A tryptophan sits on a surface loop of a protein-tyrosine-phosphatase from Listeria, at a site it shares with a pair of tyrosines and an acidic stretch of helix. That site is the target of an 89-residue helical minibinder. All structures and outcomes described here are computed, not measured.

Target sequence: MIHVLFVCLGNICRSPMAEGLFKKAVADSGLENKIQVDSAATGTWNLGNAPHEGTQRVLAKHGIDFSEMRARKITQADFTENDYVIGMDAENMADLESFDQGEATVKSLMSFVPDKQEASVPDPYYTGNFDETERLVSEGCHYLLETIKKDYQL

Starting binder: QSFRELFYKFLKEGNIDYFFDAKMALLYAVRMADREGKRKLLKEIKALAEEAAETAKEPGYSEEMRKHIERFHEFLLRVAKEIEEKLRQ

Predicted structure:
């Protein structure tokens, strides 16, 4: 079983969107029995909260059930329990350096996208633009899945 | 609690969760502010950015703590720039 964890500051906008969109991509590829997906926050502000309304609209548009999604705190155990720990921007990547990363692959989502490795996923909590975030997250999730399929010969 | 209060707790106690929550508190405050509130926030953000820059030069902080103070300073400057851009619209 391959474990993928998406991380952002609050775990209500970007990382639950990535979790949902990536789960759908995995299911559409017939790999739901091989890849598990989760998300977590570096901060404590939103713990226990459902995804932001904007993220809910994106997920609902794709027919993705978000009813059980709740913001949770990342822990040291997440780096031993996950094969991939994926941040959304450089700030997330810097925050993740506070942990012993072990054998986990710790990279930004856009680092998987050819010609966009330096890009970040914008925080729609601040920008208000959930559509731009959705486009970038969807693109990143596509290439992340292709990388995992190649790495594990799926 | 305000982003300033959370940052000061981080400086006093060294608990990284206050650093993370200070960032989130600032973003929340910016999201909730109307145009006049954004002008007030901009002044507060710039003042705290100056304080953070001077605090980062003070003796007595560990290298890790100093790194986070510098990161918070840079974060404040980025948010200030984005508010300035929105106020010009």
């Amino acid at each position: 079983m391959i474990h993928v964890l998406f991380v952002c500051l609050g775990n209500i906008c970007r990382s639950p969107m990535a979790e949902g969109l990536f789960k759908k991509a995995v299911a559409d590829s017939g790999l739901e029995n091989k890849i598990q997906v989760d998300s977590a926050a570096t901060g404590t502000w939103n713990l226990g909260n459902a995804p932001h309304e904007g993220t809910q609209r994106v997920l609902a548009k794709h027919g993705i059930d978000f009813s059980e999604m709740r913001a949770r705190k990342i822990t040291q155990a997440d780096f031993t329990e996950n094969d991939y720990v994926i941040g959304m921007d450089a700030e997330n990547m810097a925050d993740l350096e506070s942990f012993d990363q072990g054998e986990a692959t710790v990279k930004s989502l856009m680092s998987f996208v050819p010609d966009k490795q330096e890009a970040s996923v914008p925080d729609p909590y601040y920008t208000g633009n959930f559509d731009e975030t959705e486009r970038l997250v969807s693109e990143g999730c596509h290439y992340l899945l292709e990388t995992i399929k190649k790495d594990y010969q799926l | 609690q305000s982003f300033r209060e959370l940052f000061y707790k981080f400086l006093k106690e060294g608990n990284i969760d206050y650093f993370f929550d200070a960032k989130m508190a600032l973003l929340y405050a910016v999201r909730m502010a109307d145009r006049e509130g954004k002008r007030k926030l901009l002044k507060e953000i710039k003042a705290l950015a100056e304080e953070a820059a001077e605090t980062a030069k003070e003796p007595g902080y560990s290298e890790e703590m100093r790194k986070h103070i510098e990161r918070f300073h840079e974060f404040l400057l980025r948010v200030a720039k984005e508010i300035e851009e929105k106020l010009r619209q």

The binder's helix 2 lies across the target's tryptophan, W45, and reaches the tyrosines Y125 and Y126. Helix 4 meets target Y126 and the acidic residues E91 and D95. Each trial changes the running best, which at first is the starting binder.

## Trial 1: L27N

L27N scores below the starting binder. Binder L27, on helix 2, rests against target Y126, whereas the asparagine variant has no reliably predicted pose. A small polar amide is probably a poor substitute for leucine beside an aromatic ring.

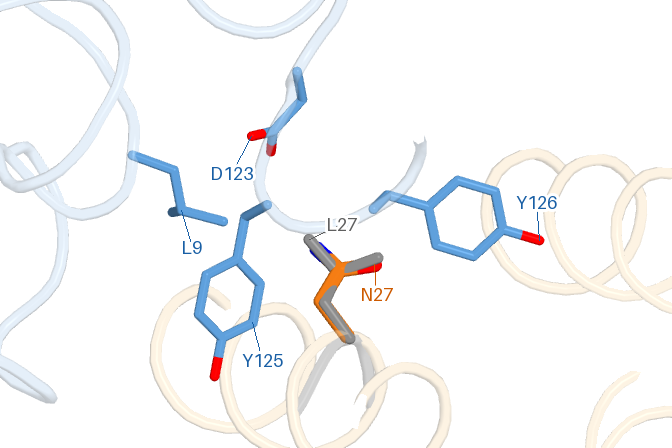
L27N laid onto the earlier design's pose, with the old side chain gray, the new one orange and target L9, D123, Y125 and Y126 blue. Here and below, any dashes link polar atoms that lie close in one sampled model; the description keeps to bonds found in a majority of the models.

## Trial 2: A25Y

A25Y also scores below the starting binder. The alanine on helix 2 sits against target W45, and with tyrosine there the binder cannot be placed with confidence. The likely reason is that a methyl group fits where a whole ring does not.

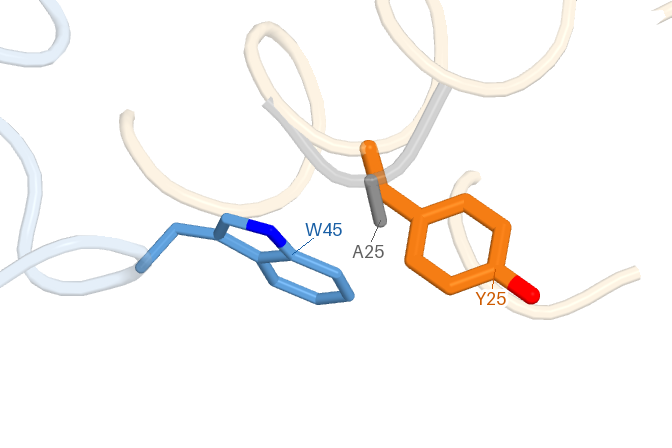
A25Y beside target W45.

## Trial 3: R31A

With R31A, the design scores above the starting binder. Alanine keeps the contact that this helix 2 arginine makes with target Y125, and binder R71 gains a hydrogen bond to the backbone of target E91. The long charged chain seems unnecessary, and trimming it may let the helices settle. R31A is carried forward.

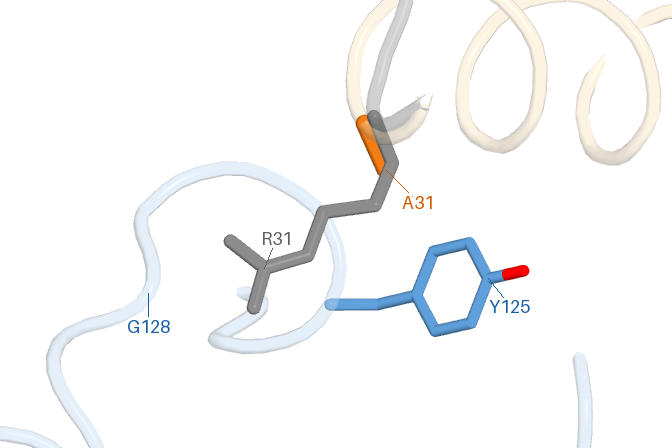
R31A with target Y125 and G128.

## Trial 4: Q1F+R71W

Q1F+R71W scores far below the running best. Binder Q1, at the chain's tip, only grazes target W45. R71 on helix 4 does much more, forming salt bridges with target E91 and D95 and leaning on A94. The variant's pose is uncertain. Losing the charge beside those acids is the likelier cause, though neither change is tested alone.

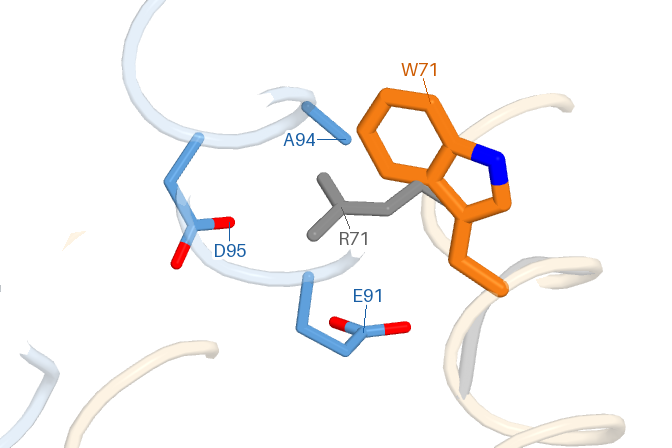
R71W laid onto the earlier design's pose, near target E91, A94 and D95.

## Trial 5: F19N

The single change F19N scores far below the running best. Binder F19, on helix 2, hardly reaches target D95, yet no dependable pose emerges with asparagine. The interface contacts do not explain this. The ring may instead support the binder's own fold.

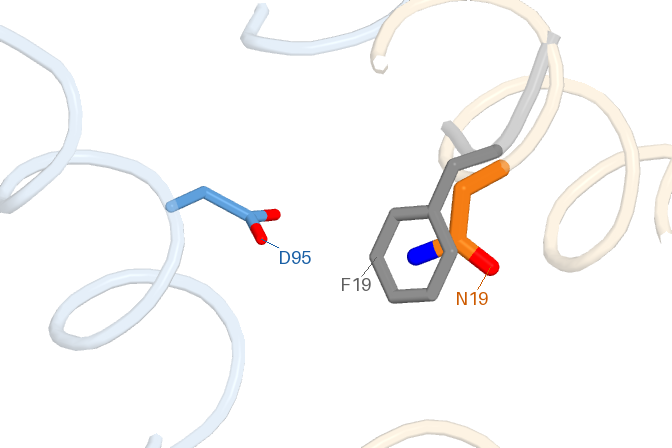
F19N near target D95.

## Trial 6: R71K

R71K scores below the running best. Lysine still touches target A94 and hydrogen-bonds to its backbone, but it gives up arginine's links to E91 and D95. Elsewhere, binder H68 gains a hydrogen bond to target S98, while binder Y28 leaves target W45. Positive charge alone appears insufficient here: arginine's longer reach and broad tip probably help it span the acids.

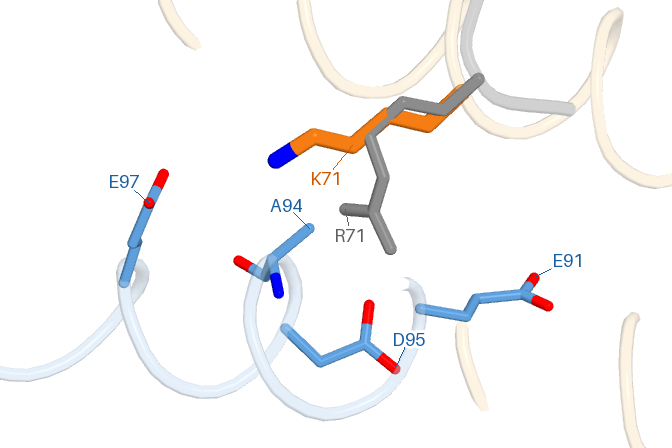
R71K among target E91, A94, D95 and E97.

## Trial 7: V30I

The V30I variant scores below the running best. On helix 2, isoleucine turns valine's glancing touch on target Y126 into real packing. Binder F20 also gains contact with target L9, but binder D21 stops packing against target T44. The added bulk may nudge the helix, trading fit at one end for fit at the other.

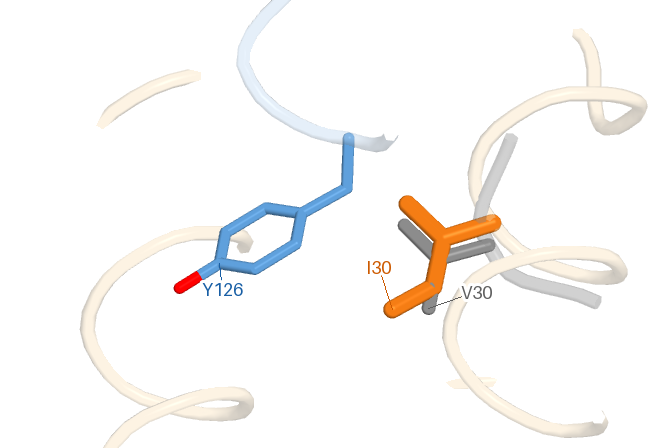
V30I next to target Y126.

## Trial 8: L27Y+Y28W

Together, L27Y+Y28W score far below the running best. Beforehand, binder L27 lies against target Y125 and Y126, and binder Y28 against W45 and Y125. Afterwards the complex cannot be modelled with confidence. Enlarging these helix 2 neighbours may overcrowd the aromatic surface, but their effects cannot be separated.

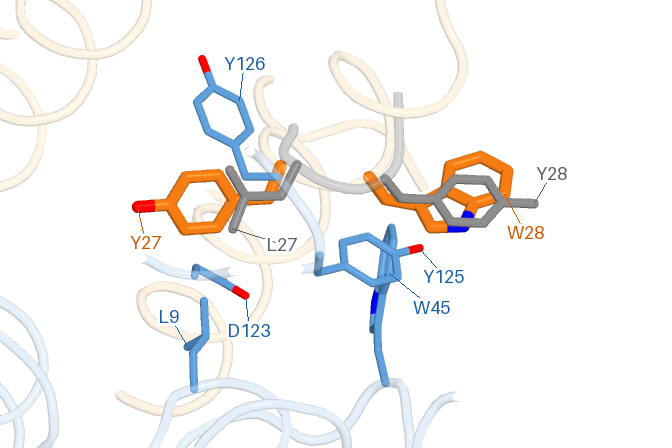
L27Y+Y28W with target L9, W45, D123, Y125 and Y126.

## Trial 9: K23Y+A31M

K23Y+A31M scores far below the running best. Binder K23 pairs with target E91 and D95 and touches L9, while A31, further along helix 2, meets target Y125. No trustworthy pose is found for the variant. Tyrosine removes a charge that complements the acids, and methionine adds bulk where shortening helped, so either could be responsible.

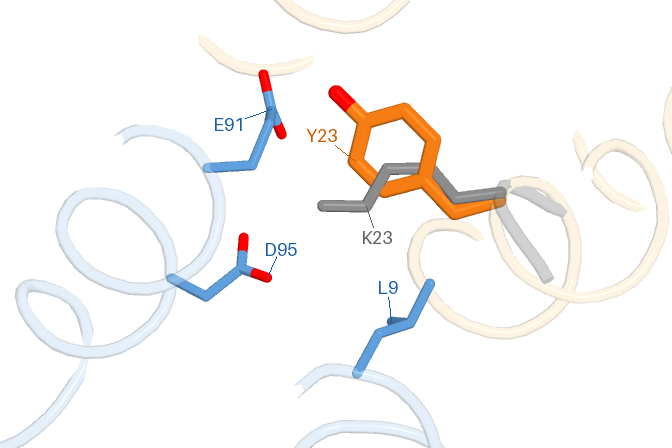
K23Y laid onto the earlier design's pose, near target L9, E91 and D95.

## Trial 10: D21H

With D21H, the design scores far below the running best. Binder D21, on helix 2, hydrogen-bonds to the backbone of target T44 and W45 and to the T44 side chain. The histidine variant has no convincing placement. A compact carboxylate suits backbone amides and a hydroxyl, and a bulkier, mostly neutral ring probably cannot reproduce that arrangement.

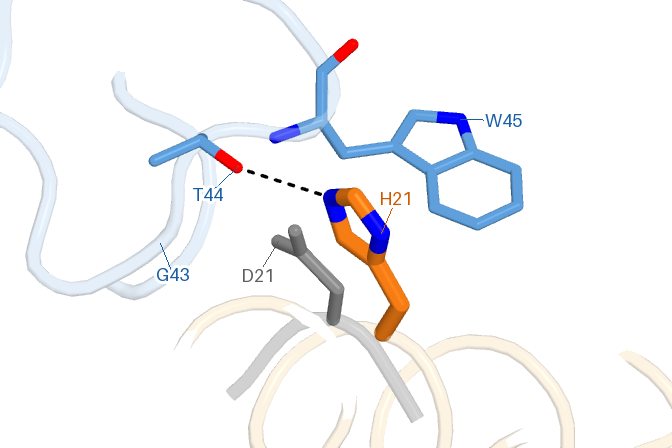
D21H at target G43, T44 and W45.

## Trial 11: K23R+E82Y

K23R+E82Y scores far above the running best. On helix 2, arginine keeps lysine's salt bridges to target E91 and D95, though not its contact with L9 in this model. On helix 4, tyrosine lies against target Y126 as glutamate did and adds a hydrogen bond to its backbone, while binder K86 loses its own bond there. Better charge pairing, aromatic packing or both could explain the gain. Both changes are carried forward.

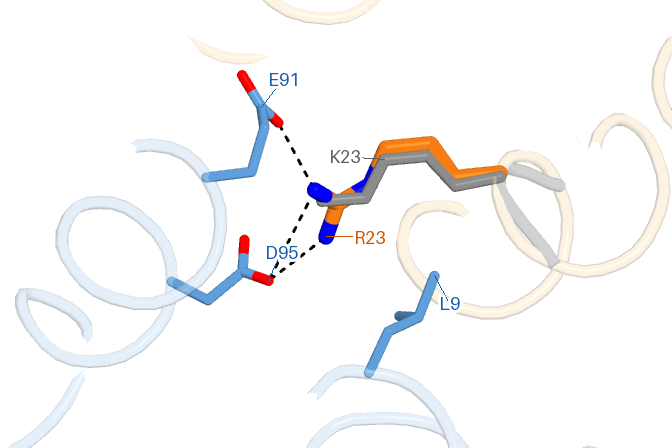
K23R with target L9, E91 and D95.

## Trial 12: F19K

F19K scores far below the new running best. Lysine forms a salt bridge with target D95, which phenylalanine only brushes. However, binder R23 loses its salt bridge to target E91, binder R71 its hydrogen bond to the E91 backbone, and binder Y28 its contact with target W45. As with F19N, removing the hydrophobic ring may unsettle helix 2.

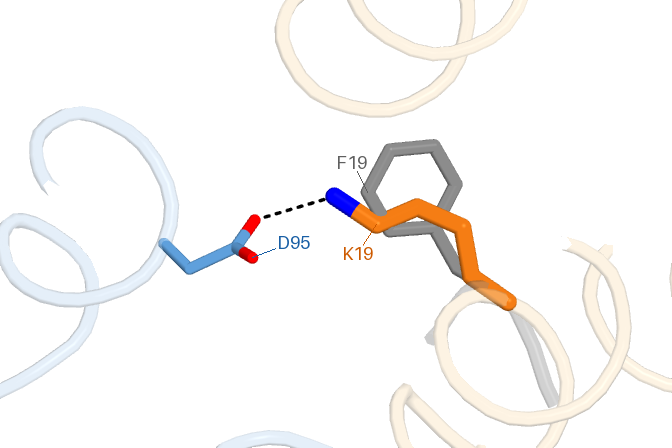
F19K near target D95.

## Trial 13: D21Y+Y28T

The pair D21Y+Y28T scores below the running best. Tyrosine at binder position 21 rests on target W45 but lacks aspartate's hydrogen bonds to that loop, and binder D17 loses hold of target T44 and K73. Threonine at 28 gives up W45, stays against target Y125 and hydrogen-bonds to it. Given D21H, the lost loop bonds are a plausible cause, though this trial does not isolate them.

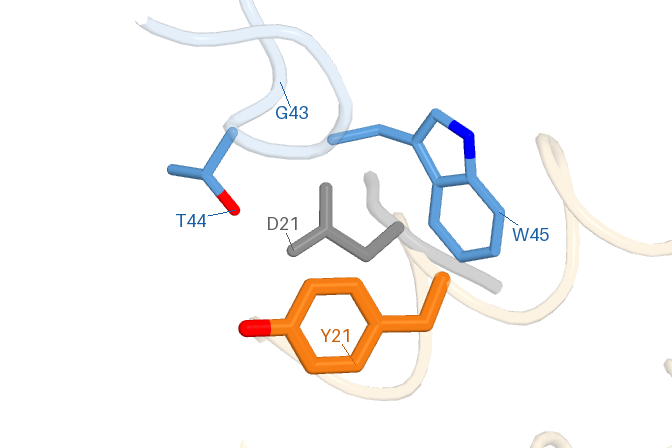
D21Y at target G43, T44 and W45.

## Trial 14: A25Y+L27W

A25Y+L27W scores far below the running best. Binder A25 fits against target W45, and binder L27 against target Y125 and Y126. With large rings at both positions, the predicted pose is unreliable. Crowding is a reasonable inference, since A25Y alone also fared poorly, but the share due to L27W is unknown.

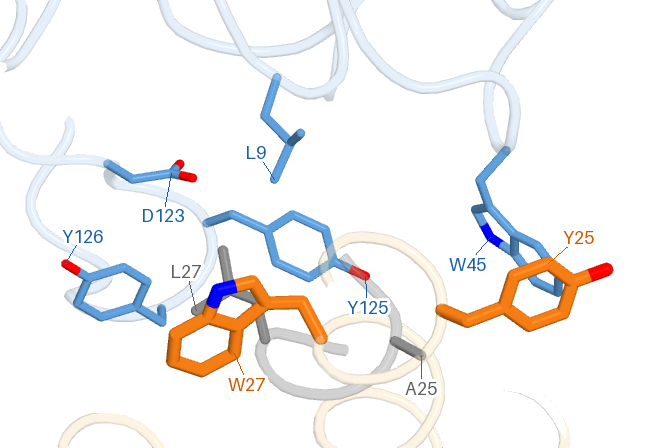
A25Y+L27W with target L9, W45, D123, Y125 and Y126.

## Trial 15: Y28H

Y28H scores above the running best. Histidine preserves tyrosine's packing against target W45 and Y125 and adds a hydrogen bond to Y125. Threonine made such a bond too but lost W45, so a compact polar ring seems able to do both jobs. Y28H is carried forward.

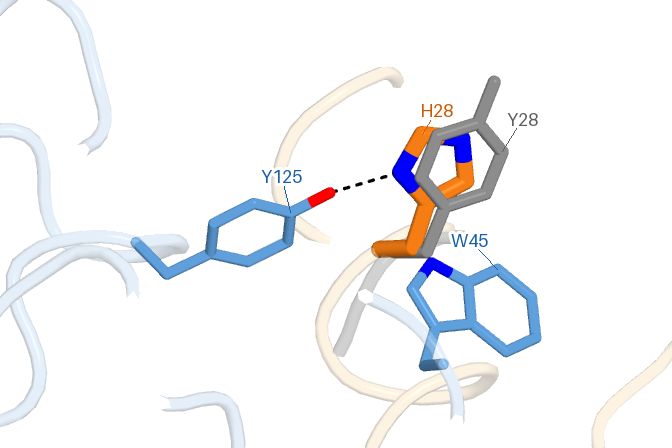
Y28H with target W45 and Y125.

## Trial 16: Y82L

The Y82L variant scores below the running best. In that design, binder Y82 lies against target Y126 without the earlier backbone hydrogen bond. Leucine also touches Y126, but binder V30 and A31 lose their contacts with it. The broader tyrosine ring may help hold Y126 against helix 2.

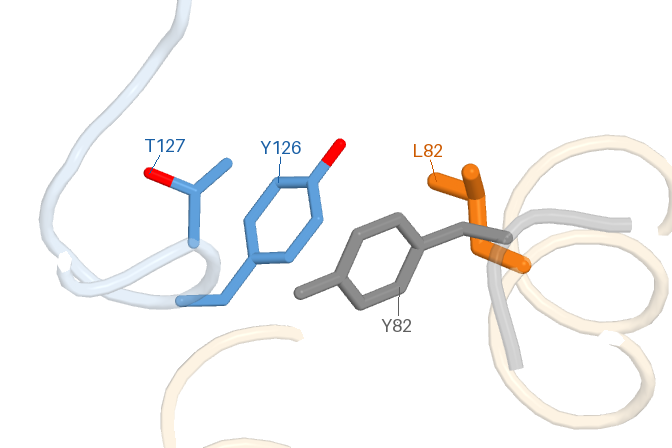
Y82L beside target Y126 and T127.

## Trial 17: F20K+Y82K

F20K+Y82K scores far below the running best. On helix 2, K20 keeps phenylalanine's contacts with target T42, G43 and D95 and adds a hydrogen bond to the T42 backbone. K82 still meets target Y126, and binder K86 bonds to the backbone of target T127. Yet packing is lost between binder D21 and target T44, and between binder A31 and target Y126. Flexible charged chains probably fill these spaces less well than rings, although neither change can be blamed alone.

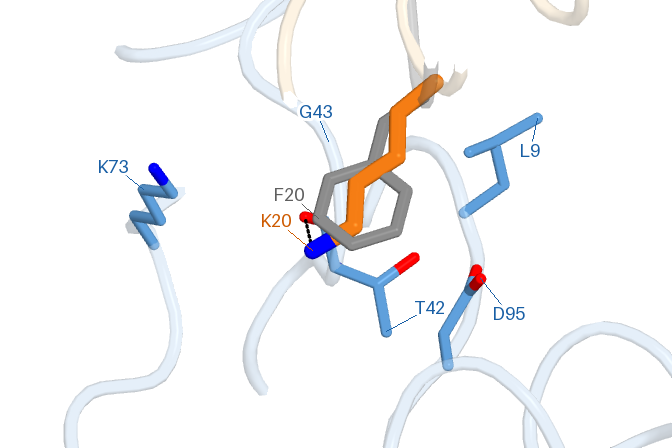
F20K among target L9, T42, G43, K73 and D95.

## The best design

The best design overall carries K23R+Y28H+R31A+E82Y. It scores far above the starting binder, and its interface is predicted with confidence.

Final binder: QSFRELFYKFLKEGNIDYFFDARMALLHAVAMADREGKRKLLKEIKALAEEAAETAKEPGYSEEMRKHIERFHEFLLRVAKYIEEKLRQ

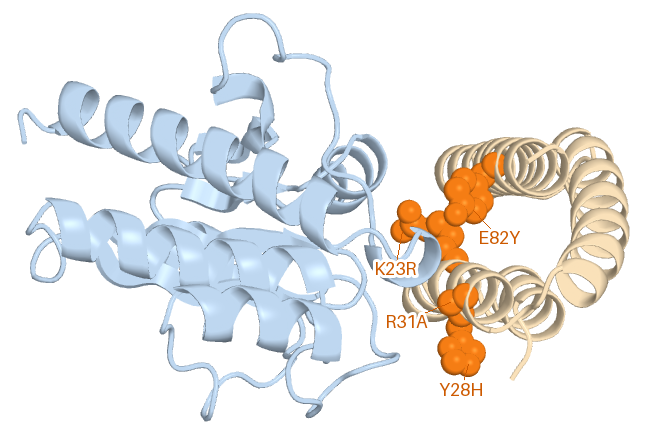
The whole final complex, with the target pale blue, the binder pale orange and the side chains that differ from the start as orange spheres.

## What this target wants

At the target's T44 and W45 loop, the predictions favor a hydrogen-bonding aspartate at binder position 21 and a small side chain at 25. Nearby, binder F20 covers target T42 and G43. Binder D17 pairs with target K73, and binder M24 contacts target L9, W45 and Y125, though neither D17 nor M24 is varied.

At target E91 and D95, they favor arginine at binder position 71 and a positive residue at 23, also arginine in the best design. Binder R78 adds a salt bridge to E91.

Around target Y125 and Y126, they favor modest sizes on the binder's helix 2: leucine at 27, histidine at 28, valine at 30 and alanine at 31, with an aromatic ring at 82 on helix 4.

The predictions also favor keeping binder F19, despite its slight contact with the target. They argue against crowding the aromatic surface with large rings, removing the charges that face the acids, and trading hydrophobic side chains for a new hydrogen bond or salt bridge.